The target was a PilZ domain-containing protein.

Target sequence: MELQERRKEARYLCFGQVKLNRIPGIVRSGRIIDLSRGGCLIEIRLPVYVSQGAAVELVVQMKGIALRMLGNVAFVDRSRPGLIGISFVRLSERGQMQLSELVAELGLVPARNRNRLPLRRRRIW

Starting minibinder sequence: ELTPLKTHWVMKDENRTVAGLRRKEGDKTYRYLAVFENGEATLYLIKDGEAILVKNAEKYEEELIQ

Predicted starting complex, target first:
């Protein structure tokens, strides 16, 4: 049941830096790997032992975007402990709007394996 | 003539780079997607929740991702 719902949320590769703060705890830096409306996958460079369910603060930074949220550790990869899934719990109103816009824009990226569809691309010049 | 497009986000996968770009004109902000693949760049305008092809590749180079 839960796996089916997570599979239905589209995930988008994205590039950015993250700072993870286990509450209360030590801040760790890493990178974001993918993003959905409800969560993200991150990779933290230095190991911090977090368990599933732990409360965290996450800051995701891209060139023109800074998203700060509270979340929970949804999973930790057993073979790669720095690889952590985060479920979003709370963002500010501005943060929610930025997240929604980012996810919508990522979802508009043309399909990766079929970039040969010029029939739908009208030359406008 | 270069139009100042500011990079808002970048996505990379094995074969391509995609950037979300912004151009500010007065009080309006225009949003674009630039897809760089196979040495080519394709530009789309984001309008009404859709990506609309604006220009075909060869003419857009790395300055679009500044």

All structures here, and every judgement of whether a mutation strengthened, weakened or preserved binding, came from computation rather than measurement.

The first candidate was V18I+I46H. V18, on the binder's second strand, rested against target V109, while I46, on the fourth, lay against the target's helical E105 and L108. In this binder, the pair was predicted to reduce binding sharply. No reliable complex emerged. A polar histidine ring may have suited L108 poorly, or the larger isoleucine may have crowded V109.

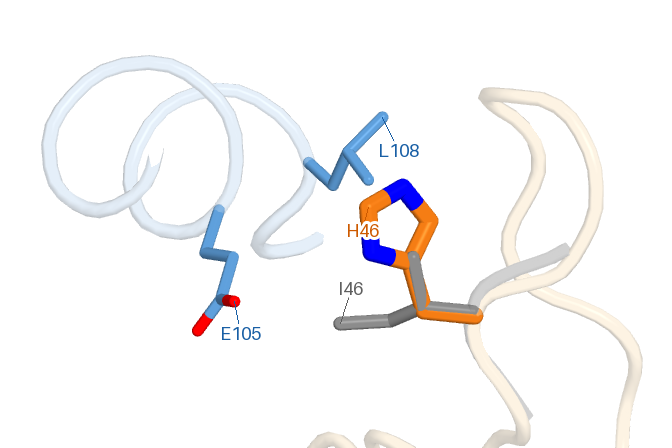
I46H is shown near target E105 and L108, with the old side chain gray, the new one orange and target residues blue. Throughout, dashed lines are the polar contacts of just the one model drawn; the text follows the consensus of the predictions, so the two can differ.

Next came D13N+I46M+V54E. Binder D13 grazed target L13 and R112, I46 met target E105 and L108, and V54 had no consistent partner. The predicted binding verdict was much worse, and the binder could not be placed with confidence. Removing a negative charge near R112, or swapping a branched side chain for flexible methionine, might have contributed.

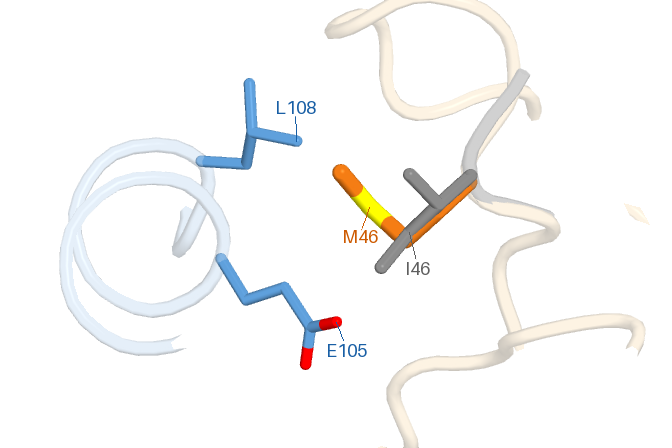
I46M is shown beside target E105 and L108.

T7P+R31N+L33I changed the binder's first and third strands. T7 touched target K63, R31 formed a salt bridge with target E105, and L33 leaned on target L108. Compared with the running best, this candidate was predicted to lose much of its affinity. P7 and I33 kept their partners, but N31 only brushed E105. The binder shifted, and although its H8 gained a hydrogen bond to E105, its R22 lost a salt bridge there. Weaker charge pairing and a strand distorted by proline were both plausible causes.

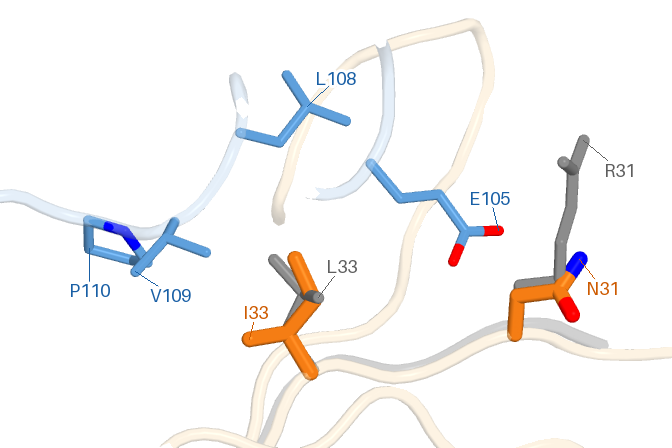
L33I and R31N are shown with target E105, L108, V109 and P110.

In E37R+T42A, binder E37 had been just within reach of target R112, and T42 made no lasting contact. These mutations were predicted to reduce binding severely, leaving no dependable complex. That stretch of the target is rich in arginine, so turning a nearby negative charge positive may have caused repulsion, although an effect of T42A could not be excluded.

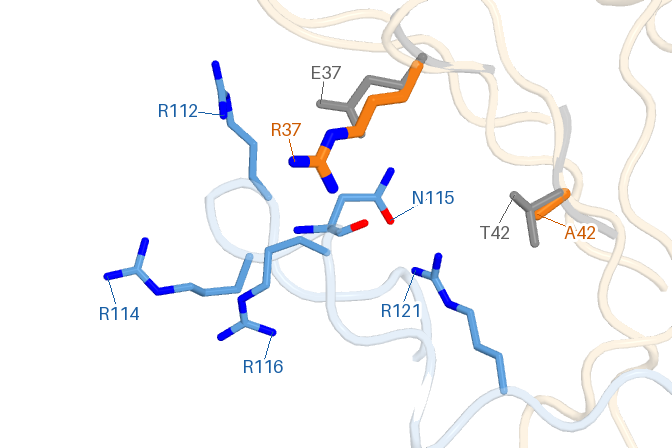
E37R and T42A are shown with target R112, R114, N115, R116 and R121.

The candidate W9R+E37R+I46V included a residue on the binder's first strand, W9, which nestled against target I65, L102, E105 and L106 and hydrogen-bonded to E105. Binder E37 skimmed target R112, and I46 met target E105 and L108. The computed verdict on binding was far worse, with no trustworthy arrangement. Arginine probably could not replace a broad aromatic ring among nonpolar residues, but E37R had already appeared in another weakened design.

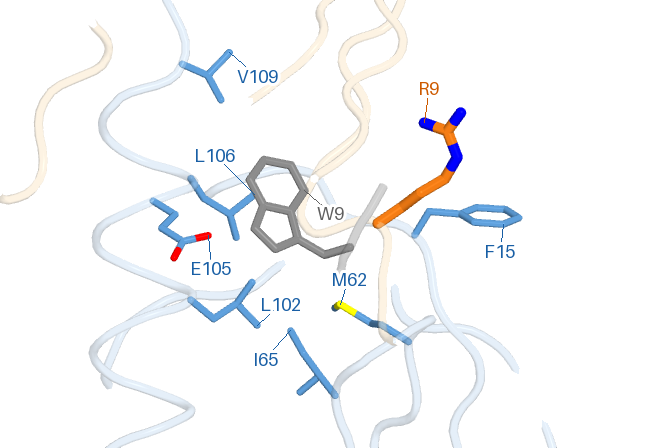
W9R is shown among target F15, M62, I65, L102, E105, L106 and V109.

K12E+V18K replaced binder K12, at the fringe of target L13, and V18, against target V109. Relative to the running best, affinity was predicted to fall steeply. E12 reached target F15 and K18 still met V109, but the binder moved and its H8 lost the backbone hydrogen bond to target G64. A charged lysine on a nonpolar patch may have unsettled the fit, and new contacts elsewhere apparently did not compensate.

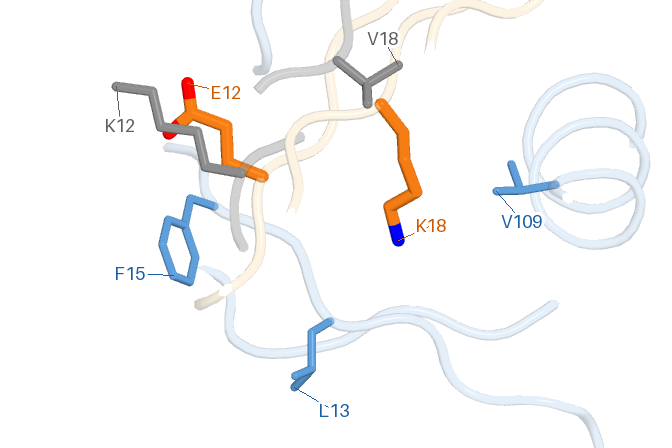
K12E and V18K are shown with target L13, F15 and V109.

M11F+E50I+L53F followed. M11, on the binder's first strand, lay among target L13, C14, L106 and V109. On the fifth strand, E50 grazed target L108 and L53 had no regular partner. In this binder, the set was predicted to reduce binding greatly. F11 gained target M62 but lost V109, while the fifth-strand contacts were unchanged. Binder H8 also lost its packing against target G64, and V35 left target P110. A rigid ring may have fitted less well than pliable methionine.

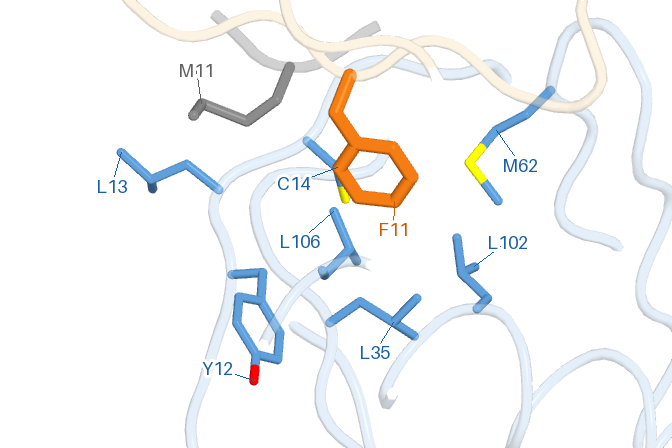
M11F is shown among target Y12, L13, C14, L35, M62, L102 and L106.

In H8R+E40L, binder H8 had made a backbone hydrogen bond with target G64 and rested against G64 and I65, whereas E40 had no steady partner. The predicted binding verdict was an improvement, and this candidate became the running best. R8 kept the backbone bond and the I65 contact while adding salt bridges to target E101 and E105. Binder M11 gained target F15, R22 lost its bridge to E105, and L40 stayed clear of the target. Arginine's long reach to the acidic helix was the likeliest explanation, though the mutations were not separated.

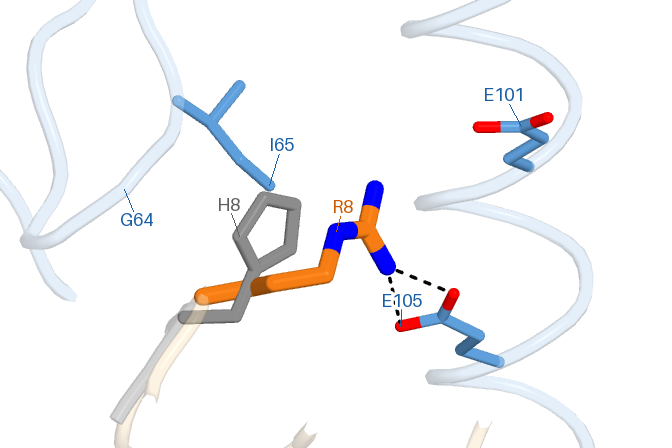
H8R is shown with target G64, I65, E101 and E105.

I46G+E50M was built on that design. Binder I46 lay against target E105 and L108, and E50 was at the edge of L108. Compared with the running best, the pair was predicted to lower affinity drastically, and no convincing complex formed. Glycine removes the side chain altogether and favors strands poorly, so it may have loosened both the contact and the binder's sheet.

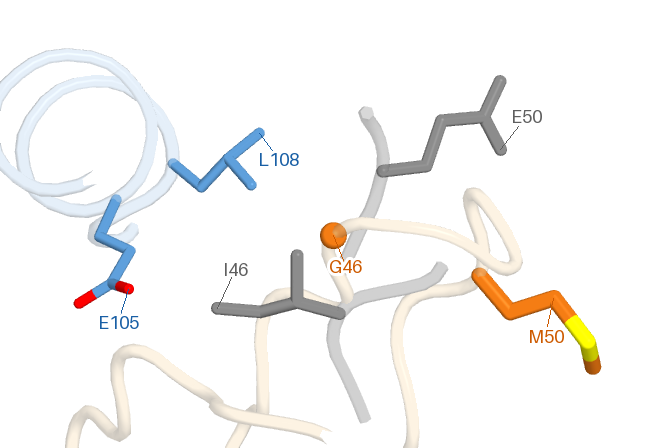
I46G and E50M are shown near target E105 and L108.

Then came R22K+L40E+I46V. Binder R22 and L40 had no persistent contacts in the running best, while I46 touched target E105 and L108. These mutations were predicted to reduce binding. The binder shifted, K22 and E40 found no partners, and the shorter V46 only brushed L108. The contacts did not establish which change, or which combination, caused the decline.

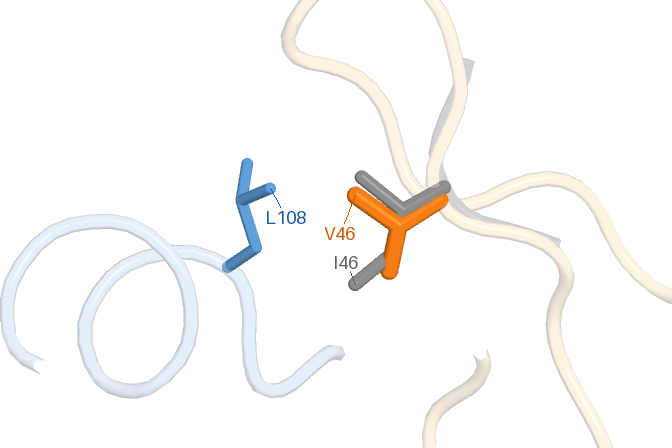
I46V is shown beside target L108.

R8E+W9Y altered neighbors on the binder's first strand. R8 bonded to the backbone of target G64, touched I65 and paired with E101 and E105. W9 contacted target M62, I65, L102, E105 and L106, with a hydrogen bond to E105. The modelled binding verdict was much worse, without a credible placement. Glutamate would be expected to repel the acidic helix, and tyrosine might cover the nonpolar patch less fully than tryptophan.

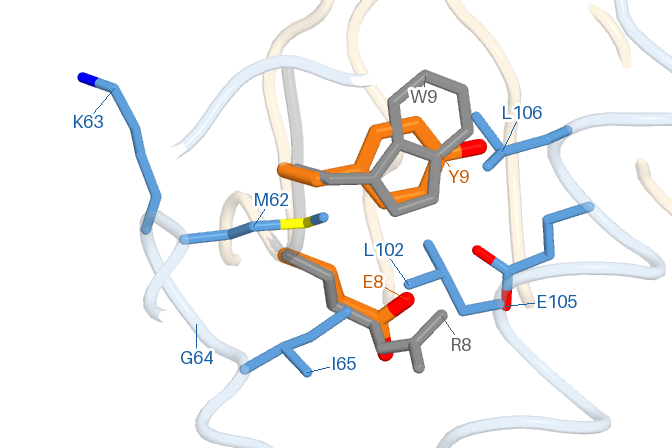
W9Y and R8E are shown with target M62, K63, G64, I65, L102, E105 and L106.

In D13E+R22K+I46V, binder D13 and R22 had lacked stable partners, and I46 had met target E105 and L108. Against the running best, this candidate was predicted to enhance affinity, and all its mutations were carried forward. E13 just reached target R112, K22 remained unpaired, and V46 grazed target L108. Binder R31 gained target E101, while M11 lost target V109. R22K+I46V had fared worse alongside L40E, so its effect appeared to depend on context. The longer acidic side chain near R112 may have helped, but so faint a contact explained little.

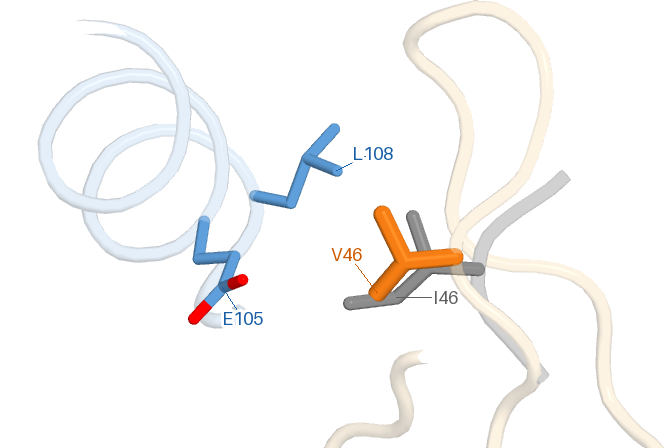
I46V is shown with target E105 and L108.

K12S+E13L changed binder residues that lightly touched target F15 and R112, respectively. In this binder, the pair was predicted to reduce binding heavily. S12 settled against F15, and the new leucine met target Y12 and V109. The binder moved, its M11 gained nonpolar contacts, and its R8 lost both target I65 and the backbone bonds to target K63 and G64. The added hydrophobic contact may have drawn the strand away from its backbone pairing.

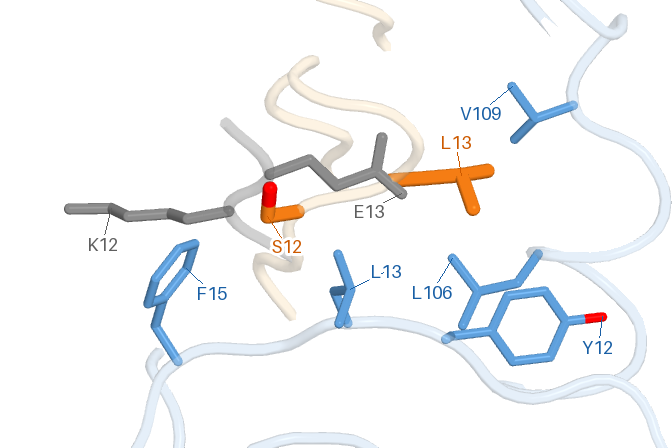
E13L and K12S are shown with target Y12, L13, F15, L106 and V109.

G20P+E50R+Q66V involved scattered sites. Binder G20, on the second strand, skimmed target E105, E50 skimmed target L108, and the backbone of the terminal Q66 hydrogen-bonded to target K63. The predicted verdict on binding was far worse. The binder adopted a different orientation, with P20 and R50 still making marginal contacts and V66 disengaged. Proline lacks the backbone hydrogen that a sheet uses for bonding, so it may have distorted the binder.

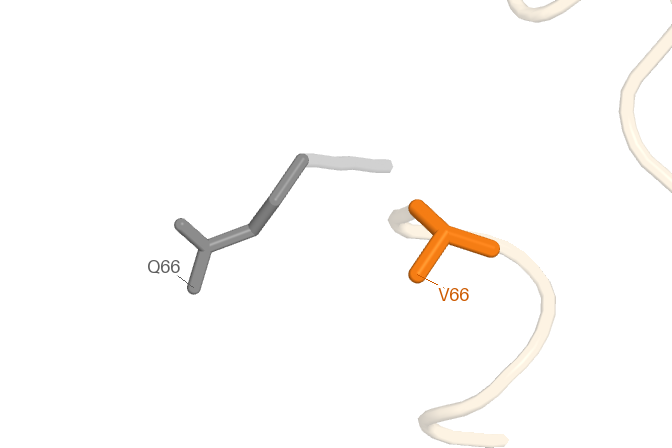
Q66V is shown with no target residue close enough to draw.

In N15D+R16L+L33M, N15 sat in a binder loop with no regular partner, R16 hydrogen-bonded to the backbone of target P110, and L33 rested on target L108. Compared with the running best, the set was predicted to reduce affinity sharply, and no reliable complex was found. Leucine's side chain cannot donate a hydrogen bond, making loss of the link to P110 a reasonable but unisolated suspect.

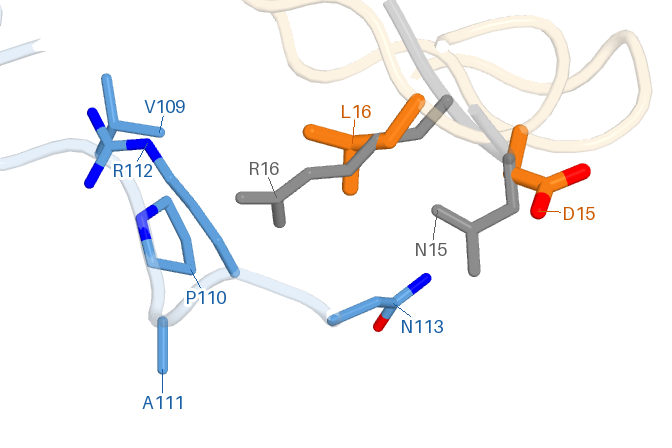
R16L and N15D are shown beside target V109, P110, A111, R112 and N113.

T3I+L40E changed a binder loop residue and a fourth-strand residue, neither in steady contact with the target. These mutations were predicted to leave binding about the same, and they were not kept. Neither new side chain engaged the target. Since glutamate could return to position 40 with little apparent cost, the result suggested that H8R had supplied most of the earlier gain from H8R+E40L.

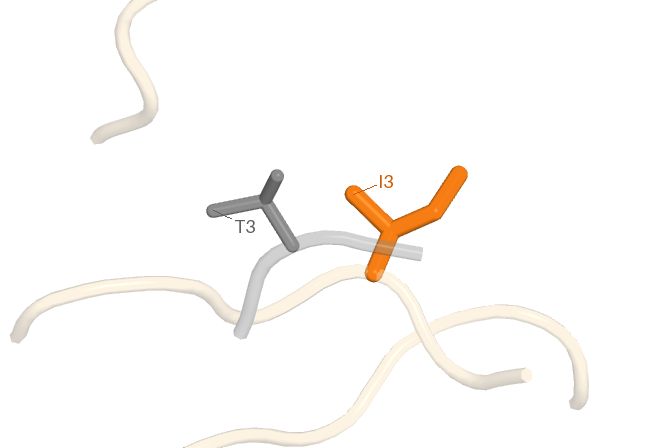
T3I is shown without any target residue in drawing range.

K24F+A41R replaced residues on the binder's second and fourth strands that had no lasting target partners. The computed binding verdict was worse. F24 and R41 also stayed away from the target, so direct contacts did not explain the loss. The bulkier side chains may have disturbed the binder's own sheet.

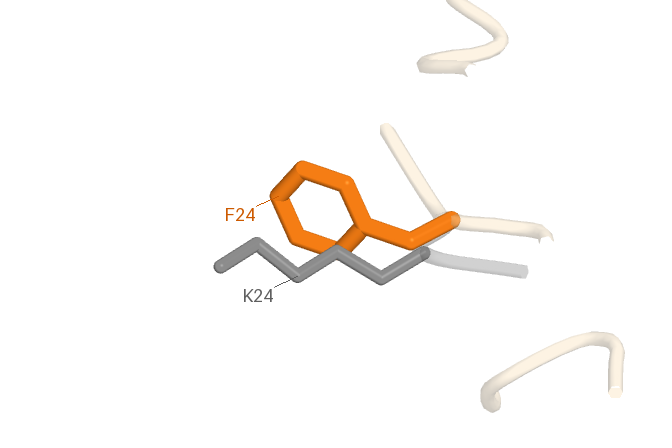
K24F is shown with no target residue near enough to include.

The best design overall was the starting binder with H8R+D13E+R22K+E40L+I46V. It was predicted to bind better than the start, with a confidently modelled interface.

Final sequence: ELTPLKTRWVMKEENRTVAGLKRKEGDKTYRYLAVFENGLATLYLVKDGEAILVKNAEKYEEELIQ

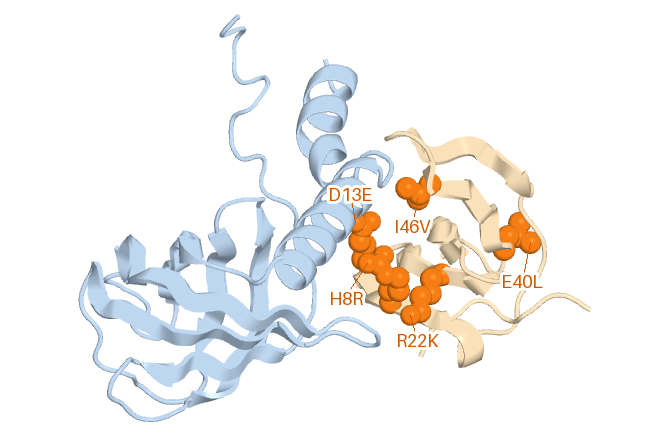
The whole final complex is shown with the target pale blue, the binder pale orange and side chains that differ from the start as orange spheres.

The predictions favored a binder whose first strand paired, through the backbone at position 8, with the target loop at K63 and G64. Binder T7, V10 and Q66 also engaged K63. For side chains, they favored arginine at 8 and 31, facing the target's acidic E101 and E105, and tryptophan at 9, covering target M62, L102 and L106 while hydrogen-bonding to E105. Flexible methionine at binder position 11 met target F15.

Farther along the target, the favored design placed the aliphatic V18, L33 and V35 against target V109, L108 and P110, respectively, and used R16 to donate a hydrogen bond to the P110 backbone. Binder position 46 accommodated isoleucine or, in a suitable context, valine, and acidic residues at 13 and 37 were compatible with the target's arginine-rich stretch.

The predictions disfavored candidates that put like charges together, placed charges on nonpolar patches, replaced W9 or R16, introduced proline into strands, or gained hydrophobic contact at the expense of backbone pairing. Because mutations were always tested in groups, these cautions applied more firmly to the combinations than to any single substitution.